# Side-chain preferences of a minibinder against ribosomal protein uS9

A glutamate on a loop, just past a valine-rich helix, marks one edge of this site on small ribosomal subunit protein uS9 from candidate phyla bacteria. The starting design is a helical minibinder of 87 residues. All structures and binding effects here come from computed models of the complex, not from measurement.

Target sequence: MVQKSDDKMARAVGRRKTASARVRITPGKGTITVNGKDYKVYFPTKLLQDAVVAPLVVTAKEKEMDISVKVVGGGPVGQAHAVRHGIARALVEWNSELKPVLKAEGFMTRDPRAKERKKPGLHKARRAHQWRKR

Starting binder sequence: GPEGERMVRRATRIAIEVVKYMGERLELSKKDTKRAVKRFKKMVKKVLKRAKREGEKDAERIVRKVFKAARKVVRQMKALKAALEAQ

In silico complex, binder last:
Amino acid sequence: MVQKSDDKMARAVGRRKTASARVRITPGKGTITVNGKDYKVYFPTKLLQDAVVAPLVVTAKEKEMDISVKVVGGGPVGQAHAVRHGIARALVEWNSELKPVLKAEGFMTRDPRAKERKKPGLHKARRAHQWRKR
Amino acid sequence: GPEGERMVRRATRIAIEVVKYMGERLELSKKDTKRAVKRFKKMVKKVLKRAKREGEKDAERIVRKVFKAARKVVRQMKALKAALEAQ
Repeated sequence: MVQKSDDKMARAVGRRKTASARVRITPGKGTITVNGKDYKVYFPTKLLQDAVVAPLVVTAKEKEMDISVKVVGGGPVGQAHAVRHGIARALVEWNSELKPVLKAEGFMTRDPRAKERKKPGLHKARRAHQWRKR
Repeated sequence: GPEGERMVRRATRIAIEVVKYMGERLELSKKDTKRAVKRFKKMVKKVLKRAKREGEKDAERIVRKVFKAARKVVRQMKALKAALEAQ
């Protein structure tokens, strides 16, 4: 009953290659767990840890959210990127005003390399280029 | 409209908190962080003045420009941190 009062939870799924991350967020103190472990234990390199928290950093929510993740598939890099994607989507679900910054940073896209085909030449680069499978 | 203006104000508040947080995260001095926040607020004033002058009605577009300004300030803060570490 009291847990309902003003405590909002949001859920989302993040994906990268074969990795899939189910993310749940709620207001809290900045605890992040992945598959039952602290995220720094699960992702032991700073590179991967930075990837996981990046959506929280760019929205200043790193110390204001508790996050629980269940991730499967892929390798460590793919999993960290799936978690990043899932956290970004969960943050938007929690507060849609965060979408513009998360989109601008590329965290709303599961495969950011889909945008690499910008060419010189104004109208050719902006014309309908073929969309790759997404 | 009034709804769009509220959206822009809320986004600006979020972006200010991001700049403040980044000062803490980069372990910059309080003075350097305050300078970064002041610079950011100056850039936002320019974004809003231009939007008003041009009759921009798309609040989401204005919000994107506000966060683009925040990213530029954050990059400058990171560059300052790197320069201080090189000393």

That glutamate, target E62, meets Y21 and R25 of binder helix 1, while binder helix 3 lies against target P100 to E105. Each variant is built on and compared with the incumbent, the best design so far.

## Helix 3 opposite target V101

Binder F67 rests against target V101. If F67M is introduced, predicted binding improves greatly, and the variant becomes the incumbent. M67 keeps V101 and adds target A104 and E105, while binder Y21 gains target K63. A flexible methionine probably follows this surface better than a rigid ring.

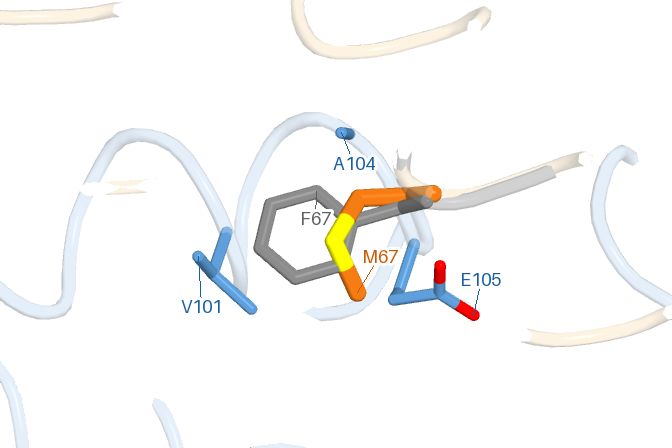
F67M, with the old binder laid onto the new pose, shows the old side chain in gray, the new in orange, and target V101, A104 and E105 in blue. Here and below, any dashes link polar atoms that lie close in one sampled model; the text goes by what most predictions agree on, which may be fewer bonds.

## The middle of helix 1

Binder E17 grazes target A60, and binder V18 sits against V58 and T59. Predicted affinity following E17V/V18M turns out much lower. The variant has no reliable pose, and the effects of its two replacements cannot be separated.

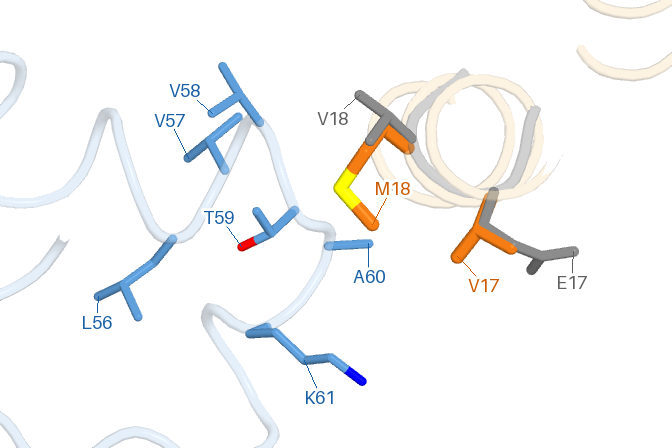
E17V/V18M is laid onto the earlier pose beside target L56 to K61.

V18T/K20E alters the same valine along with binder K20, which has no consistent target partner. The pair makes the modelled binder bind far worse. Its placement becomes uncertain, perhaps because a hydroxyl faces a largely nonpolar patch, although the charge reversal may also matter.

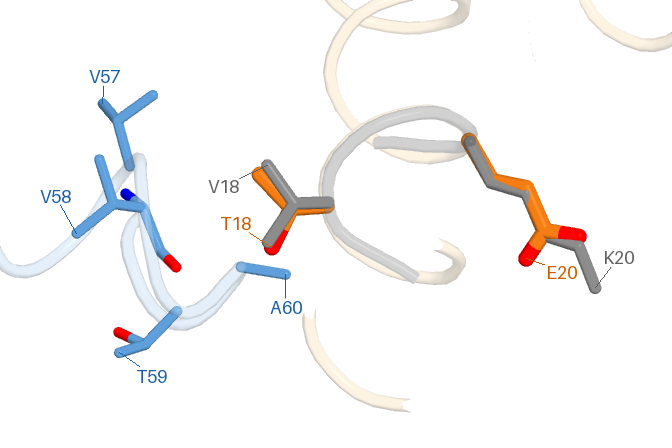
V18T/K20E is laid onto the earlier pose beside target V57 to A60.

## Along the target helix from E97 to A104

R13K/E60M replaces binder R13, which makes no lasting contact, and binder E60, which forms a salt bridge with target K103. With both introduced, predicted binding improves, and the pair is carried forward. K13 remains unengaged, whereas M60 lies against target P100, K103 and A104. This broader nonpolar contact plausibly outweighs the lost salt bridge, but neither replacement is tested alone.

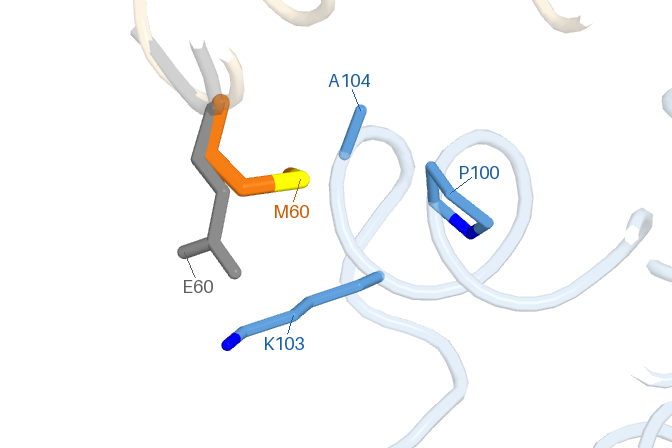
E60M is shown with target P100, K103 and A104.

Binder R10 lies against target E97 and pairs with its charge. Computed affinity following R10K is essentially unchanged, so the incumbent stays. Lysine reproduces both the packing and the salt bridge, suggesting that either basic side chain serves.

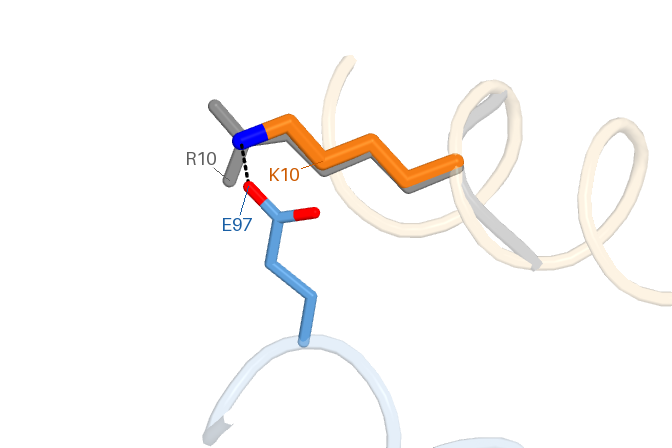
R10K is shown with target E97.

Binder I14 nestles against target L98 and V101. I14M is predicted to make the design bind much worse. No dependable pose emerges. Since methionine is also hydrophobic, the branched shape of isoleucine may be what matters.

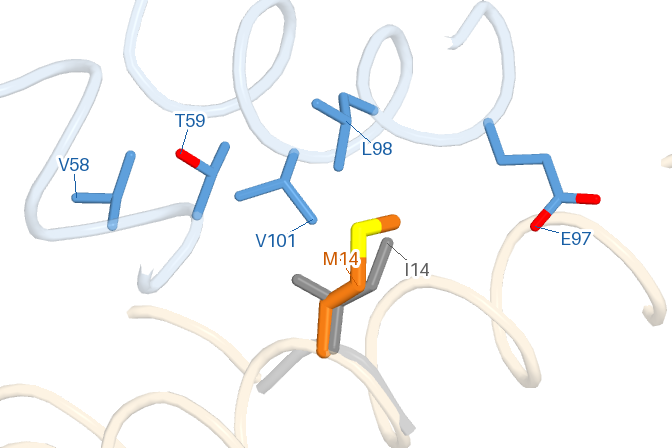
I14M is shown with target V58, T59, E97, L98 and V101.

## Helix 1 and the target surface around V57 and E62

V18G removes the binder side chain that meets target V58 and T59. If it is introduced, modelled binding improves, and G18 joins the incumbent. Glycine only brushes target V57, V58 and A60, but binder I14 now reaches target T59 and binder Y21 reaches target V57. Although glycine usually destabilizes helices, the lost bulk may let its neighbors settle closer.

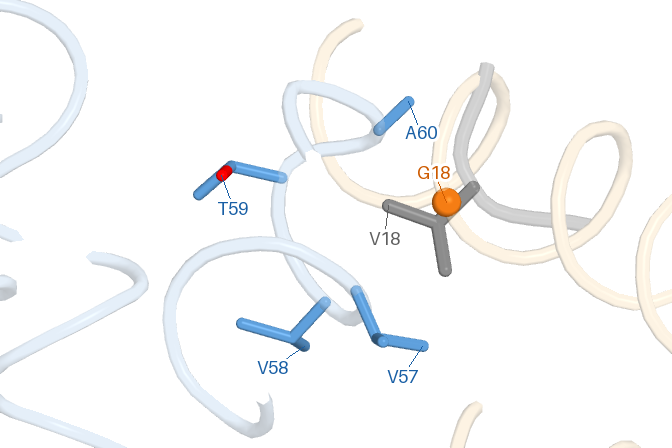
V18G is shown with target V57, V58, T59 and A60.

Binder Y21 now contacts target V57, A60, E62 and K63, with a hydrogen bond to E62. Expected affinity following Y21N is far lower. N21 holds no persistent contact, and the binder adopts another pose. Asparagine can form hydrogen bonds but probably lacks the ring's reach and packing surface.

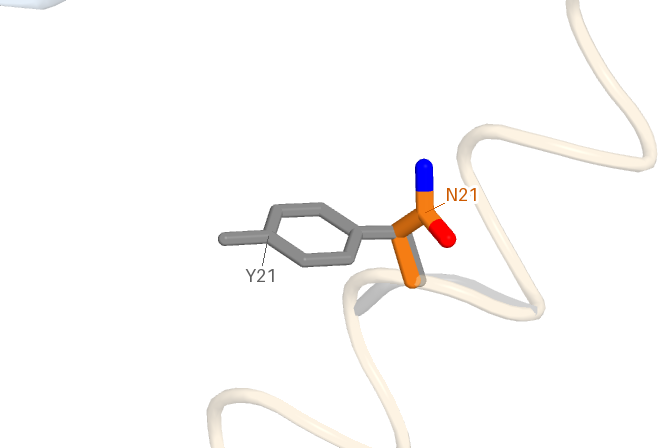
Y21N is shown with the old binder laid onto the new pose and no target residue near enough to draw.

E17W/R25T replaces binder E17, still grazing target A60, and binder R25, which touches target V57 and forms a salt bridge with E62 near the like-charged K46. The pair makes the binder bind far worse in the prediction. The model cannot place the variant reliably. Threonine may be too short to reach E62, though the bulky tryptophan could also be responsible.

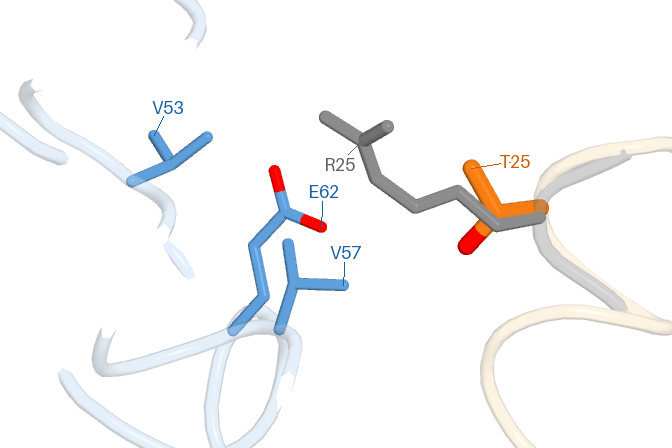
R25T is laid onto the earlier pose beside target V53, V57 and E62.

R10M/R25K alters the binder arginines paired with target E97 and E62. If both replacements are made, predicted binding stays about the same, and neither is kept. K25 preserves the V57 contact and the E62 salt bridge, while M10 touches E97 without a charge pair. The salt bridge at position 10 therefore appears dispensable.

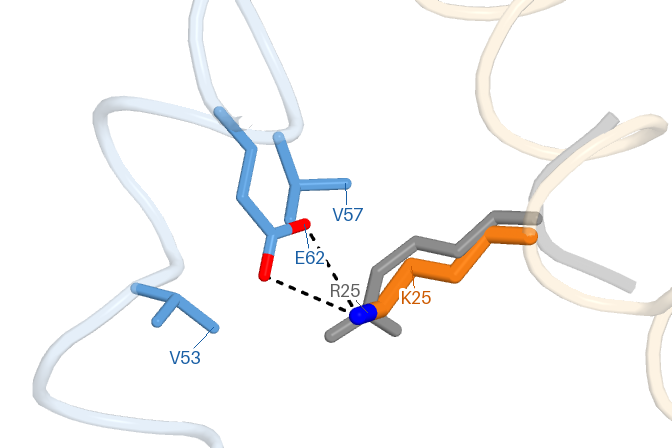
R25K is shown with target V53, V57 and E62.

Binder G18 skims target V57, V58 and A60. Modelled affinity following G18T turns out much lower, and no trustworthy pose is found. Threonine likely restores the bulk of valine while adding a poorly accommodated hydroxyl, which also fits the V18T/K20E result.

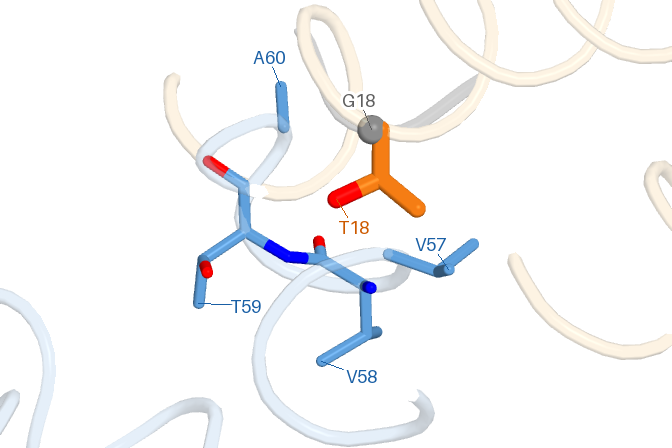
G18T is laid onto the earlier pose beside target V57 to A60.

## Helix 1 from target E97 to E62

R10Y/R25W puts aromatic rings in place of the binder arginines that bridge to target E97 and E62. Together they are expected to make the design bind much worse. Neither ring finds a stable partner, the pose shifts, and binder Y21 loses target K63. Added bulk or lost charge at either position could contribute.

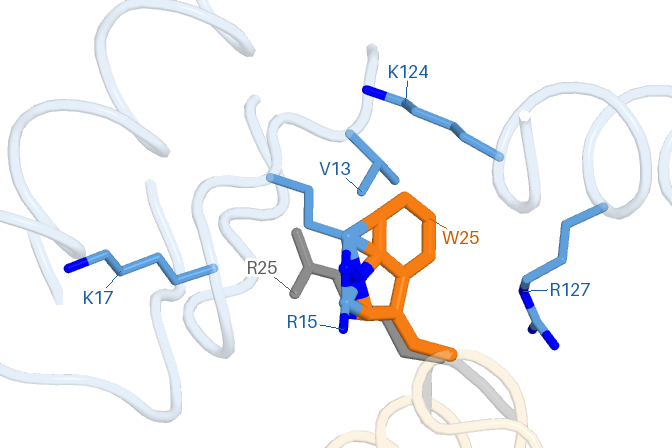
R25W is shown with target V13, R15, K17, K124 and R127, with the old binder laid onto the new pose.

Binder I14 sits among target T59, L98 and V101. If I14K is introduced, predicted binding weakens sharply. The complex has no well-defined arrangement, probably because burying a charge in this mostly hydrophobic patch is costly.

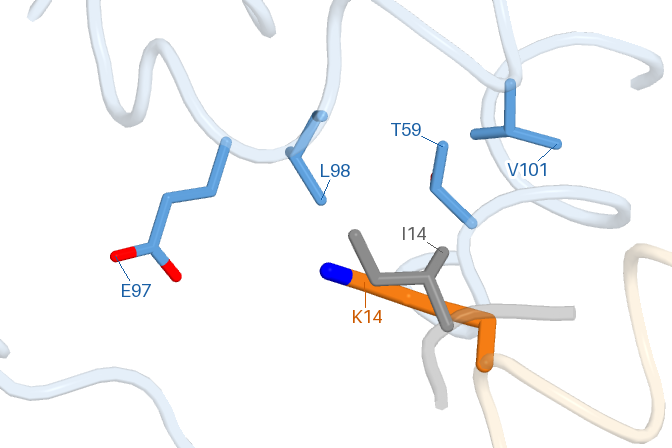
I14K is shown with target T59, E97, L98 and V101.

## Contacts at target P100, E97 and V57

Binder V63, on helix 3, leans on target P100. Computed affinity following V63I is about the same, and valine is retained. I63 contacts the same proline, so its extra carbon appears to add little.

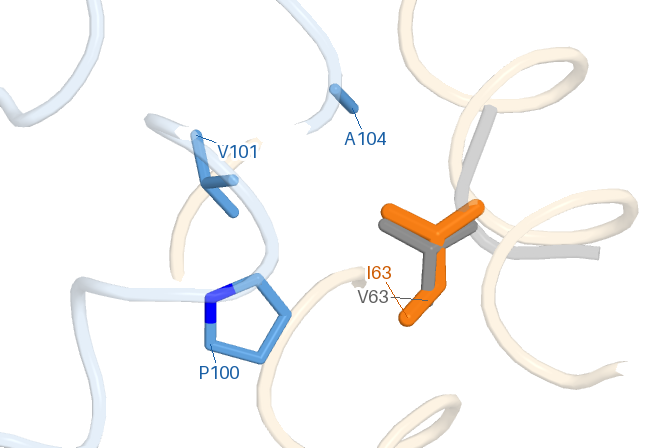
V63I is shown with target P100, V101 and A104.

R10Y alone replaces the binder arginine paired with target E97. It makes the modelled design bind far worse and leaves its pose unresolved. Because uncharged methionine is tolerated here alongside R25K, the rigid ring is a likelier cause than the missing charge.

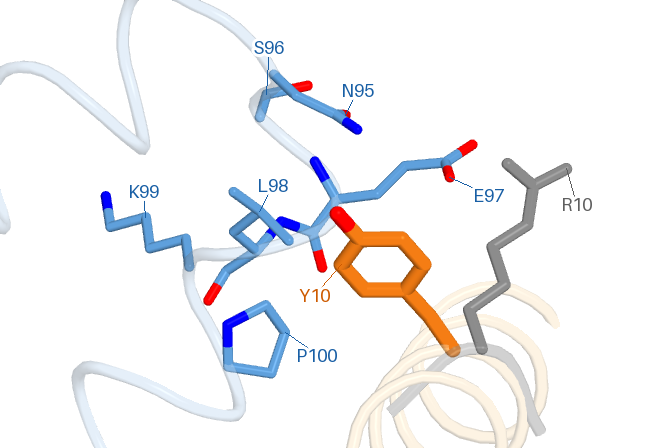
R10Y is laid onto the earlier pose beside target N95 to P100.

Binder M22 makes only glancing contact with target V57. If M22L is introduced, predicted binding hardly changes, and the incumbent stands. L22 is just as marginal, which may explain the indifference.

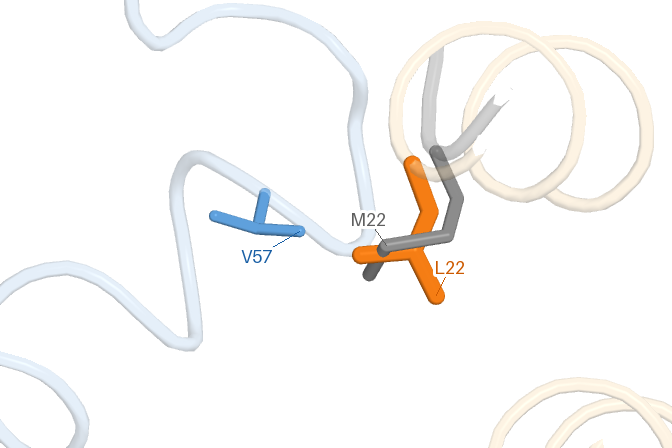
M22L is shown with target V57.

## The interface as a whole

The best design of the series carries R13K/V18G/E60M/F67M. It is predicted to bind far better than the start, and its interface is modelled with confidence.

Final binder sequence: GPEGERMVRRATKIAIEGVKYMGERLELSKKDTKRAVKRFKKMVKKVLKRAKREGEKDAMRIVRKVMKAARKVVRQMKALKAALEAQ

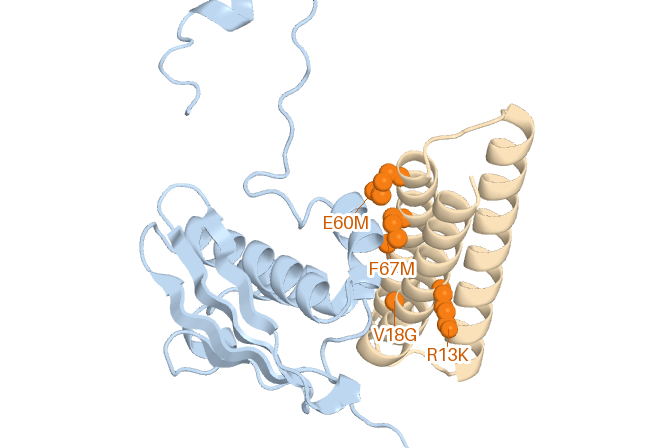
The final complex shows the target in pale blue and the binder in pale orange, with side chains that differ from the start as orange spheres.

On binder helix 1, the predictions favor isoleucine at 14 against target T59, L98 and V101, glycine at 18 to leave room, and tyrosine at 21 across target V57 and the E62 loop. Long, flexible side chains suit the flanks: arginine or lysine at 25 to pair with E62, and arginine, lysine or apparently methionine at 10 beside target E97.

On binder helix 3, they favor methionine at 67 and probably at 60, covering the target helix from P100 to E105. Valine or isoleucine serves at 63, and R71 forms a salt bridge with target E105 whose contribution is untested. The predictions argue against methionine or lysine at 14, threonine at 18, asparagine at 21 and tyrosine at 10. Methionine at 18 and threonine or tryptophan at 25 are also suspect, although they appear only in paired replacements.